# How does a nanobody hold uL29? Questions and answers, one variant at a time

What is the target? It is the large ribosomal subunit protein uL29 from the FCB group of bacteria, possibly only one domain of it. uL29 is a component of the ribosome's large subunit.

Target sequence: MKPQEIRDLSVEEIAQRIEEDERELSRLAFQQAIAGLENPLILRTIRREVARLKTILNEKETEATEASASA

What is the binder? It is a nanobody, a single antibody domain that usually grips its target with three loops, CDR1, CDR2 and CDR3. Residues are numbered sequentially along each chain.

Starting design: QVQLVESGGGLVQPGGSLRLSCAASGIIFKYYFVGWYRQAPGKQRELVARSGILGSTKYADSVKGRFTISRDNDKSTVYLQMNSLKPEDTAVYYCNILGVGGRTPDYYESWGQGTQVTVSS

Predicted starting complex, target first:
Amino acid sequence: MKPQEIRDLSVEEIAQRIEEDERELSRLAFQQAIAGLENPLILRTIRREVARLKTILNEKETEATEASASA
Amino acid sequence: QVQLVESGGGLVQPGGSLRLSCAASGIIFKYYFVGWYRQAPGKQRELVARSGILGSTKYADSVKGRFTISRDNDKSTVYLQMNSLKPEDTAVYYCNILGVGGRTPDYYESWGQGTQVTVSS
């Protein structure tokens, strides 16, 4: 997903996507260890998406906690 | 709908320890930022500790090294372990949750009723 698309998601939706991607990483890492992968670059692609999701989640936390005093 | 119930406060001697608990209901706890705030008489409420969804933590400078926040998402509970307590830690402690919506972020915040912590000889 592109950063703009991630920023349109709620924190719940971002966290759910992270959970899904981490399960897929675990499944693919096991498959790679047993039999190899047809596309070995897929692990890096998913890891990069997870890192992006986490970065944006942290940005939203910081923004929200700075704003909460005004509410 | 959303309820936050603090417990574990009380009276303790300087140098003592307490563990606060805050049990949440009416929400999917793991998707909220959670934290502890405190308010001493005549003072403004201040952040004590906050736990992010991914496990990040933040502490007020006055409690670093003495207090530890933790969360158990399976039990919908956040904890504050308070060690080496000082008289200046005397306050009502409130747990807090914070939710963040989508594109034009809407913030949802809720507070518990508070639990008294008193540190005196």
């Amino acid at each position: 997903m592109k950063p703009q698309e991630i920023r349109d998601l709620s924190v719940e939706e971002i966290a759910q996507r992270i959970e899904e991607d981490e399960r897929e990483l675990s499944r693919l890492a096991f498959q790679q260890a047993i039999a190899g992968l047809e596309n070995p670059l897929i692990l890096r692609t998913i890891r990069r998406e997870v890192a992006r999701l986490k970065t944006i989640l942290n940005e939203k936390e910081t923004e929200a906690t700075e704003a909460s005093a005004s509410a | 709908q959303v309820q936050l119930v603090e417990s574990g406060g009380g009276l303790v001697q300087p140098g003592g320890s307490l563990r606060l608990s805050c049990a949440a209901s009416g929400i999917i706890f793991k998707y909220y930022f959670v934290g502890w705030y405190r308010q001493a008489p005549g003072k403004q409420r201040e952040l004590v500790a906050r736990s992010g969804i991914l496990g990040s933590t933040k502490y007020a400078d006055s409690v670093k090294g003495r207090f530890t926040i933790s969360r158990d998402n399976d039990k919908s509970t956040v904890y504050l372990q308070m060690n080496s307590l000082k008289p200046e830690d005397t306050a009502v402690y409130y747990c807090n949750i914070l939710g963040v919506g989508g594109r034009t972020p809407d913030y949802y915040e809720s507070w518990g009723q508070g639990t008294q912590v008193t540190v005196s000889s």

How does the starting design sit? It lies mostly against target helices. In CDR1, binder K30 forms a salt bridge with target E19, Y31 rests on E12, A15 and Q16, and F33 lies against V11 and E61. In CDR2, R50 forms a salt bridge with E61 and also covers T65, I53 meets V11, and L54 lies on K54 and L57. In CDR3, L98 and Y107 cover the alanine-rich stretch around A64, V100 pairs backbone to backbone with V11, and R103 does the same with D8 while its side chain forms a salt bridge with that residue.

How far can this be trusted? Every structure and outcome below is a prediction model's view of the interface, not a laboratory measurement, so whether any of these designs really binds is unknown.

## 1. F33->M/E109->Y

What if CDR1's F33, which lies against target V11 and E61, becomes methionine, while CDR3's E109, which only grazes S68, becomes tyrosine?

Predicted binding is reduced, and the starting design remains the current lead. The model cannot place the variant confidently, so its new contacts cannot be read. Methionine is greasy but lacks phenylalanine's flat ring, which may matter here; the pair does not show which replacement is responsible.

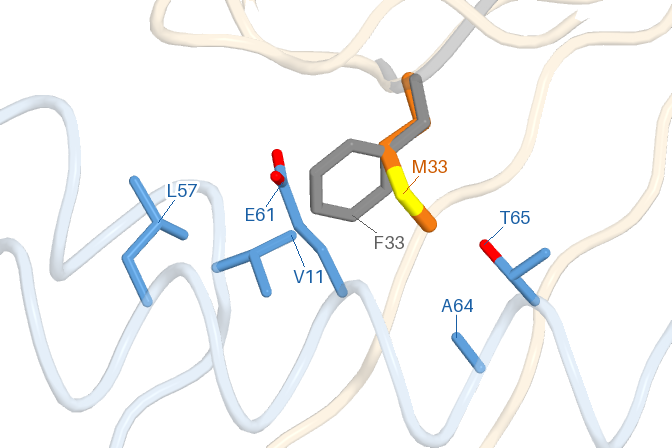
Binder F33->M beside target V11, L57, E61, A64 and T65, with the old side chain gray, the new one orange and the target's residues blue. In every panel, a dashed line is a polar contact in that particular model; a bond that most other predictions lack is treated as absent in the text.

## 2. K30->H/Y31->Q/F33->Y

What if three CDR1 neighbors change together? K30 forms a salt bridge with target E19, Y31 rests on E12, A15 and Q16, and F33 lies against V11 and E61.

Predicted binding is greatly reduced, and the current lead stays as it was. No reliable placement emerges. Histidine usually carries less positive charge than lysine, and glutamine has no aromatic ring, so both charge pairing and ring contact may suffer. The shares of the three replacements cannot be separated.

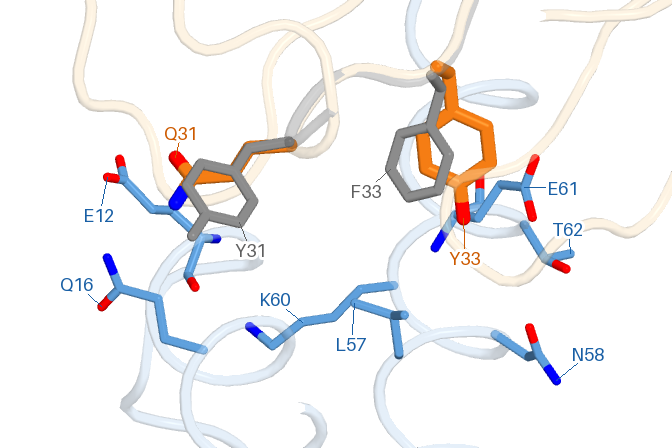
Binder F33->Y and Y31->Q, laid onto the earlier design's pose, near target E12, Q16, L57, N58, K60, E61 and T62.

## 3. G101->F

What if a large aromatic side chain replaces G101, a CDR3 glycine that lightly touches target L9, S10, V11 and K60?

Predicted binding is essentially unchanged, so the replacement is not carried forward. F101 still makes only light contact, now with L9 and S10. Nearby, V100 rests on K60, G102's backbone hydrogen-bonds to K60, and R103's side chain reaches the backbone of Q4, while R103 loses its backbone pairing with D8. These gains and the loss may roughly offset each other.

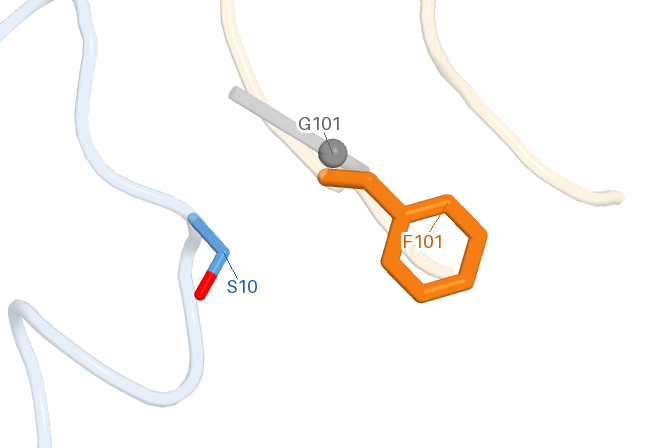
Binder G101->F beside target S10.

## 4. S51->T/L54->Y/T104->V

What if two CDR2 residues and one CDR3 residue change? S51 just brushes target E61, L54 lies on K54 and L57, and T104 has no steady contact.

Predicted binding is improved, and all three replacements enter the current lead. Y54 covers I18 as well as K54 and L57, and its side chain hydrogen-bonds to the backbone of A15. V104 now rests on E63, while T51 still only brushes E61. The contacts around K60, Q4 and D8 shift just as they did with G101->F. Tyrosine's larger, partly polar side chain may suit this mixed surface, but the three replacements share the credit for now.

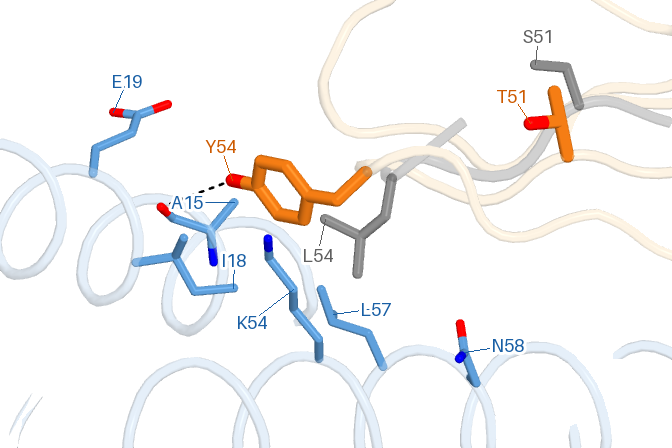
Binder L54->Y and S51->T with target A15, I18, E19, K54, L57 and N58.

## 5. Y32->F/Y54->L/G102->S

What if Y54 returns to leucine while Y32 and G102 also change? Y32 has no steady target contact. Y54 covers target I18, K54 and L57 and hydrogen-bonds to A15's backbone, and G102's backbone hydrogen-bonds to K60.

Predicted binding falls sharply, and the current lead is kept. The model offers no trustworthy arrangement. Leucine cannot supply tyrosine's hydroxyl, a plausible part of the loss, but this variant alone cannot say how much comes from Y32 or G102.

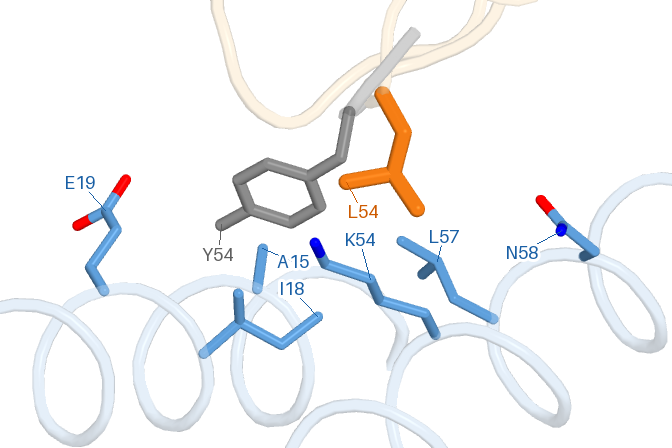
Binder Y54->L with target A15, I18, E19, K54, L57 and N58.

## 6. V100->Q/E109->T

What if CDR3's V100, which rests on target V11 and K60 and pairs with V11 through the backbone, becomes glutamine, while E109, now hydrogen-bonded to S68, becomes threonine?

Predicted binding is much reduced, so neither replacement is kept. The new arrangement is too uncertain to read. Polar glutamine may be a poor substitute for valine against V11, though the change at E109 could contribute too.

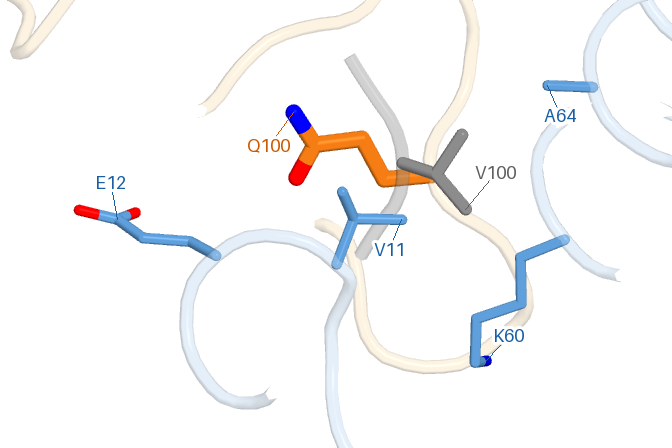
Binder V100->Q near target V11, E12, K60 and A64.

## 7. S56->A

What if CDR2's S56 loses the hydroxyl that lets its side chain hydrogen-bond to target N58?

Predicted binding is practically unchanged, and serine stays in the current lead. A56 still lies near N58 but touches it only lightly. This hydrogen bond therefore appears to add little on its own.

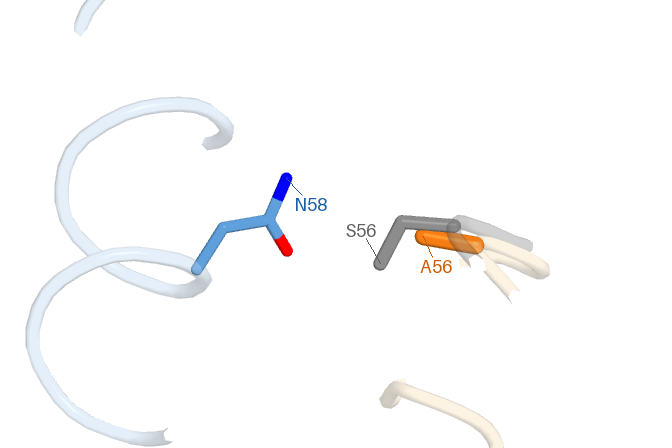
Binder S56->A beside target N58.

## 8. Y31->R

What if arginine alone replaces Y31, the CDR1 residue resting on target E12 and A15, in a neighborhood that also holds the acidic E19?

Predicted binding is greatly reduced, and Y31 is retained. No dependable pose remains to show where R31 goes. Opposite charge nearby evidently does not make up for the change in the model's view; losing the aromatic ring is a likely reason. Here only one residue changes, so the drop belongs to this position.

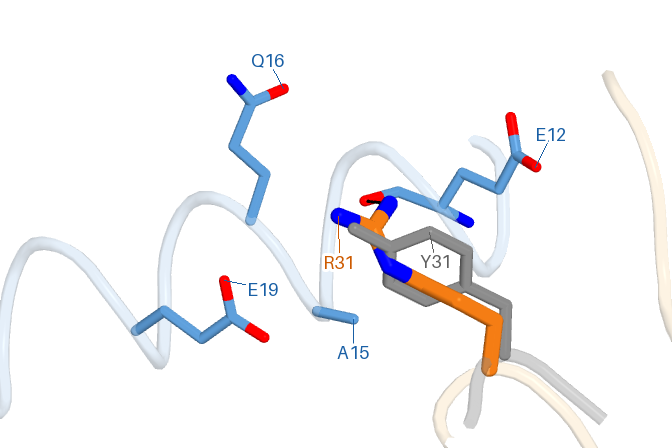
Binder Y31->R near target E12, A15, Q16 and E19.

## 9. Y54->L

What if Y54 alone goes back to leucine, giving up a side chain that covers target I18, K54 and L57 and hydrogen-bonds to A15's backbone?

Predicted binding is reduced, though not as drastically as when Y32 and G102 changed too. The current lead keeps Y54. L54 still covers K54 and L57 but loses I18 and the A15 bond. New hydrogen bonds appear from Y31 to E19, R50 to T65 and S56 to E61, while V100 and G102 lose their K60 contacts and R103 its bond to Q4's backbone. The smaller, nonpolar side chain is a reasonable explanation, and tyrosine now has support of its own.

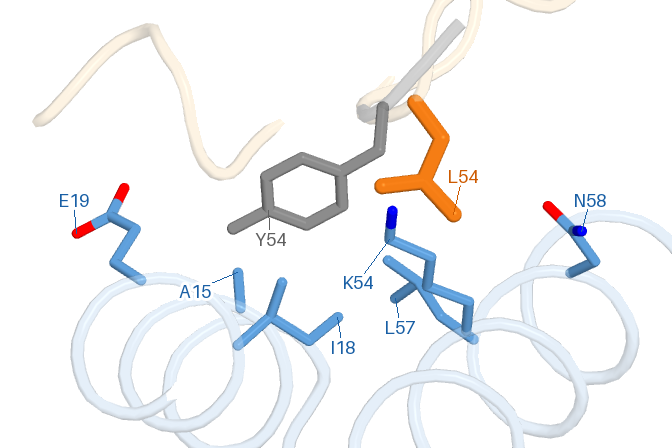
Binder Y54->L, changed alone, with target A15, I18, E19, K54, L57 and N58.

## 10. G101->H

What if G101, still a light neighbor of target L9, S10, V11 and K60, becomes histidine?

Predicted binding is improved, and H101 joins the current lead. Yet H101 itself only skims L9 and S10. The one clear gain is nearby, where R103 now also rests against D8. The contacts do not fully explain the improvement.

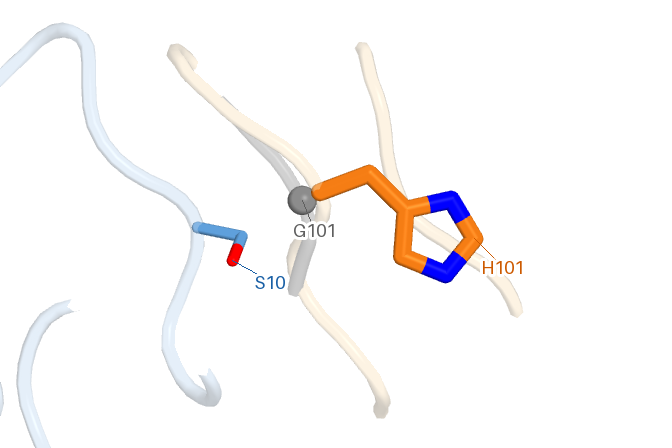
Binder G101->H beside target S10.

## 11. L98->S/R103->D/E109->H

What if three CDR3 contacts change at once? L98 lies against target A64 and T65. R103 forms a salt bridge with D8, rests on R7 and D8, and hydrogen-bonds to Q4's backbone. E109 hydrogen-bonds to S68.

Predicted binding drops heavily, and none of the three is adopted. The model finds no reliable pose. Aspartate would set a negative charge near D8 where a positive one had been, and serine is smaller and more polar than leucine. Either could hurt, but their effects are not isolated.

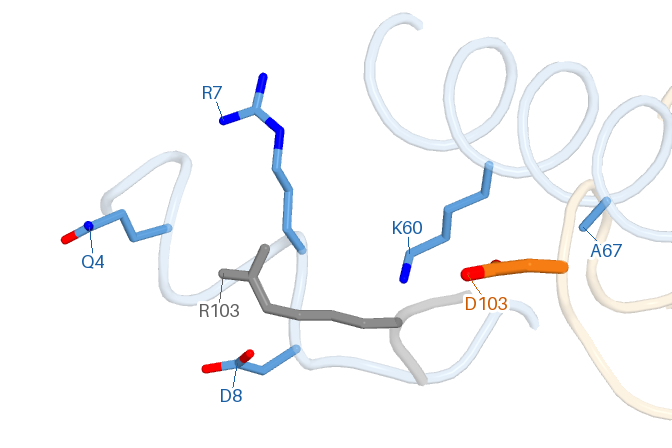
Binder R103->D, laid onto the earlier design's pose, near target Q4, R7, D8, K60 and A67.

## 12. K30->V/G102->N

What if K30 gives up its salt bridge with target E19 by becoming valine, while G102, whose backbone hydrogen-bonds to K60, becomes asparagine?

Predicted binding is far lower, so the current lead is untouched. Its pose cannot be assigned with confidence. Valine has no charge to pair with E19, which may explain part of the loss. Asparagine adds a side chain where glycine has none, but its share is unknown.

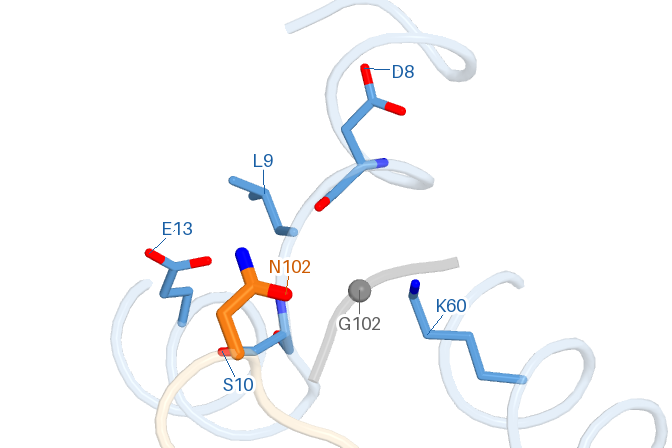
Binder G102->N, laid onto the earlier design's pose, near target D8, L9, S10, E13 and K60.

## 13. Y31->E/F33->V/V100->A

What if three central side chains change? Y31 rests on target E12 and A15, F33 on V11, L57 and E61, and V100 on V11 and K60, with a backbone pairing to V11 as well.

Predicted binding is severely reduced, and all three originals stay. No contacts can be read with confidence. Valine and alanine are smaller than the residues they replace, and glutamate brings negative charge toward acidic E12. Lost coverage and repulsion are both plausible, with no way to apportion them.

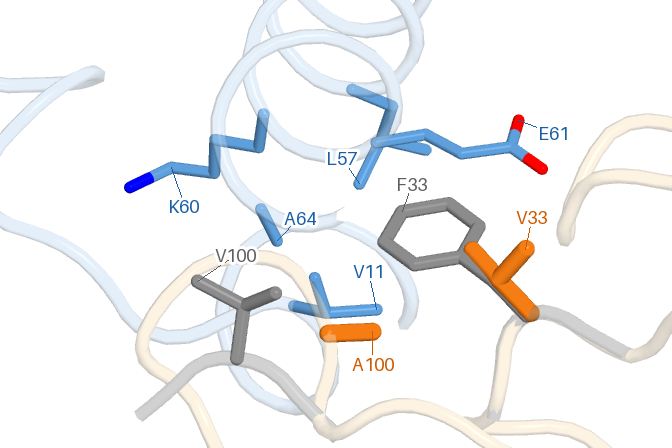
Binder V100->A and F33->V, laid onto the earlier design's pose, near target V11, L57, K60, E61 and A64.

## 14. Y54->H/S56->G

What if Y54, which covers target I18, K54 and L57 and bonds to A15's backbone, becomes histidine, while S56, hydrogen-bonded to N58, becomes glycine?

Predicted binding is reduced, and the current lead does not change. H54 keeps I18 and K54 but loses L57 and the A15 bond; G56 has no steady contact. Histidine's smaller ring may cover less of the surface. S56->A was tolerated, which makes position 54 a likelier source of the loss, though glycine is not alanine and could have its own effect.

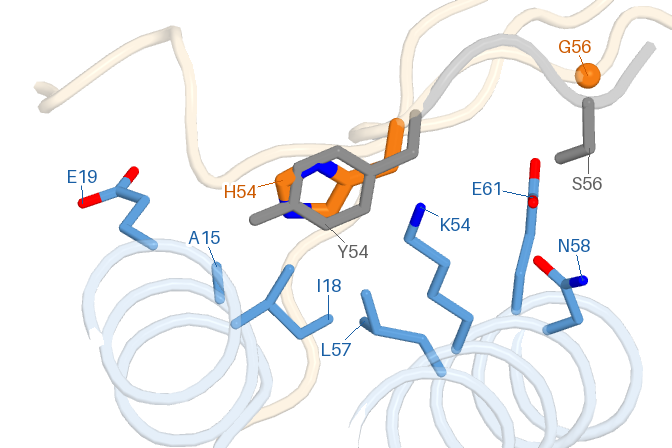
Binder Y54->H and S56->G with target A15, I18, E19, K54, L57, N58 and E61.

## 15. F33->Y/Y54->F

What if a hydroxyl is added at F33, which rests on target V11, L57 and E61, and one is removed at Y54, which covers I18, K54 and L57 and bonds to A15's backbone?

Predicted binding is reduced, so neither replacement is carried on. Y33 keeps V11 and E61 and hydrogen-bonds to L57's backbone, but no longer rests on L57. F54 covers A15, I18, K54 and L57 without the hydrogen bond. Both aromatic rings survive, so the moved polarity is the likelier issue, at one position or both.

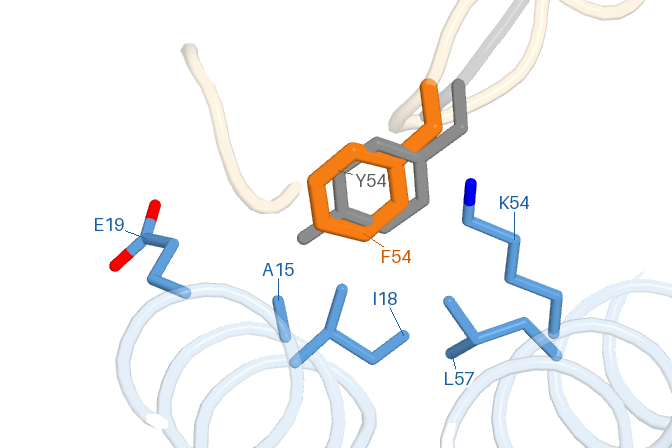
Binder Y54->F with target A15, I18, E19, K54 and L57.

## 16. T51->R/H101->F

What if T51, which just brushes target E61, becomes arginine, while H101, which skims L9 and S10, becomes phenylalanine?

Predicted binding is improved, and both replacements enter the current lead. R51 and F101 still touch the same target residues only lightly, while V104 now rests on A67 rather than A64. Arginine's positive charge near acidic E61 may help, but the contacts leave much of the gain unexplained, and the two replacements cannot be ranked.

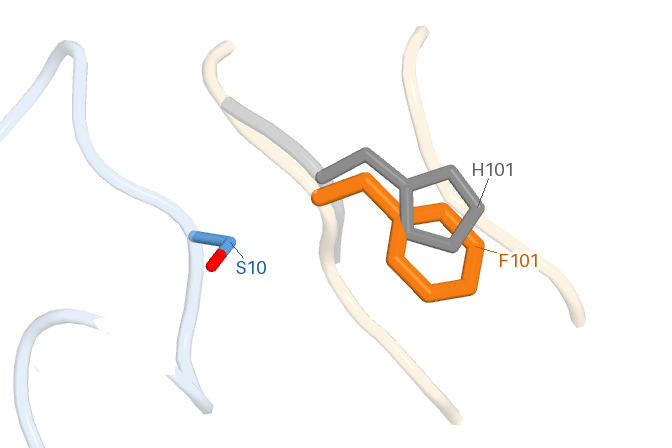
Binder H101->F beside target S10.

## Which design leads at the end?

The last variant is the overall best, with predicted binding much improved over the starting design. It differs from the start by S51->R, L54->Y, G101->F and T104->V.

Final design: QVQLVESGGGLVQPGGSLRLSCAASGIIFKYYFVGWYRQAPGKQRELVARRGIYGSTKYADSVKGRFTISRDNDKSTVYLQMNSLKPEDTAVYYCNILGVFGRVPDYYESWGQGTQVTVSS

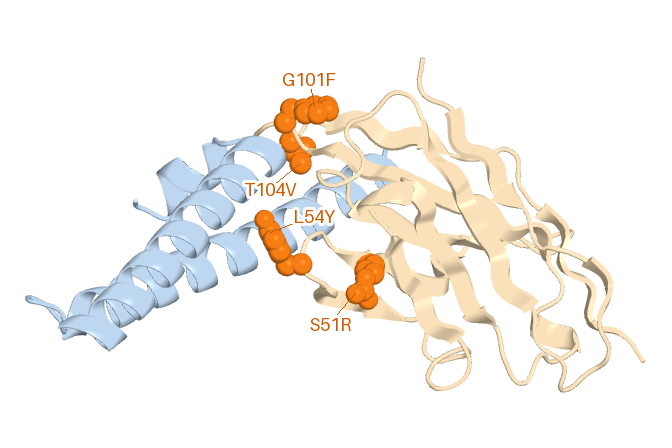
The whole final complex, with the target pale blue, the binder pale orange and the side chains that differ from the start shown as orange spheres.

## What does this target want from a binder?

Which positions carry the interface? The predictions favor aromatic side chains at binder 31, 33 and 54. Y31 has the clearest support in CDR1, because arginine alone is strongly unfavorable there. Phenylalanine is preferred at 33, although every alternative was tested alongside other changes. At 54, tyrosine beats leucine in a direct comparison, and histidine and phenylalanine also appear in weaker variants. In the final model Y54 still covers I18, K54 and L57, but its bond to A15's backbone is no longer listed, so that bond cannot be the whole story.

Where does charge belong? Positive K30, R50 and R103 face acidic E19, E61 and D8. Keeping those pairings is sensible, though K30 and R103 were changed only in groups and R50 never was. E109 is best left in place to bond with S68, again with the caution that its replacements always had company.

What should fill CDR3? Greasy L98 and V100 suit the surface around A64 and V11, and G102 offers its backbone to K60; changes to all three coincide with large losses, none isolated. V104 arrives in a successful group, so its own value is open. Position 101 has room for a ring: histidine helps alone, while phenylalanine is neutral alone in the starting design and favorable later beside R51.

What should be avoided? The predictions advise against trading the aromatic residues for small or charged ones, placing negative charge near D8 or E12, and changing several contact residues at once. S56 is more forgiving, since alanine costs nothing noticeable there.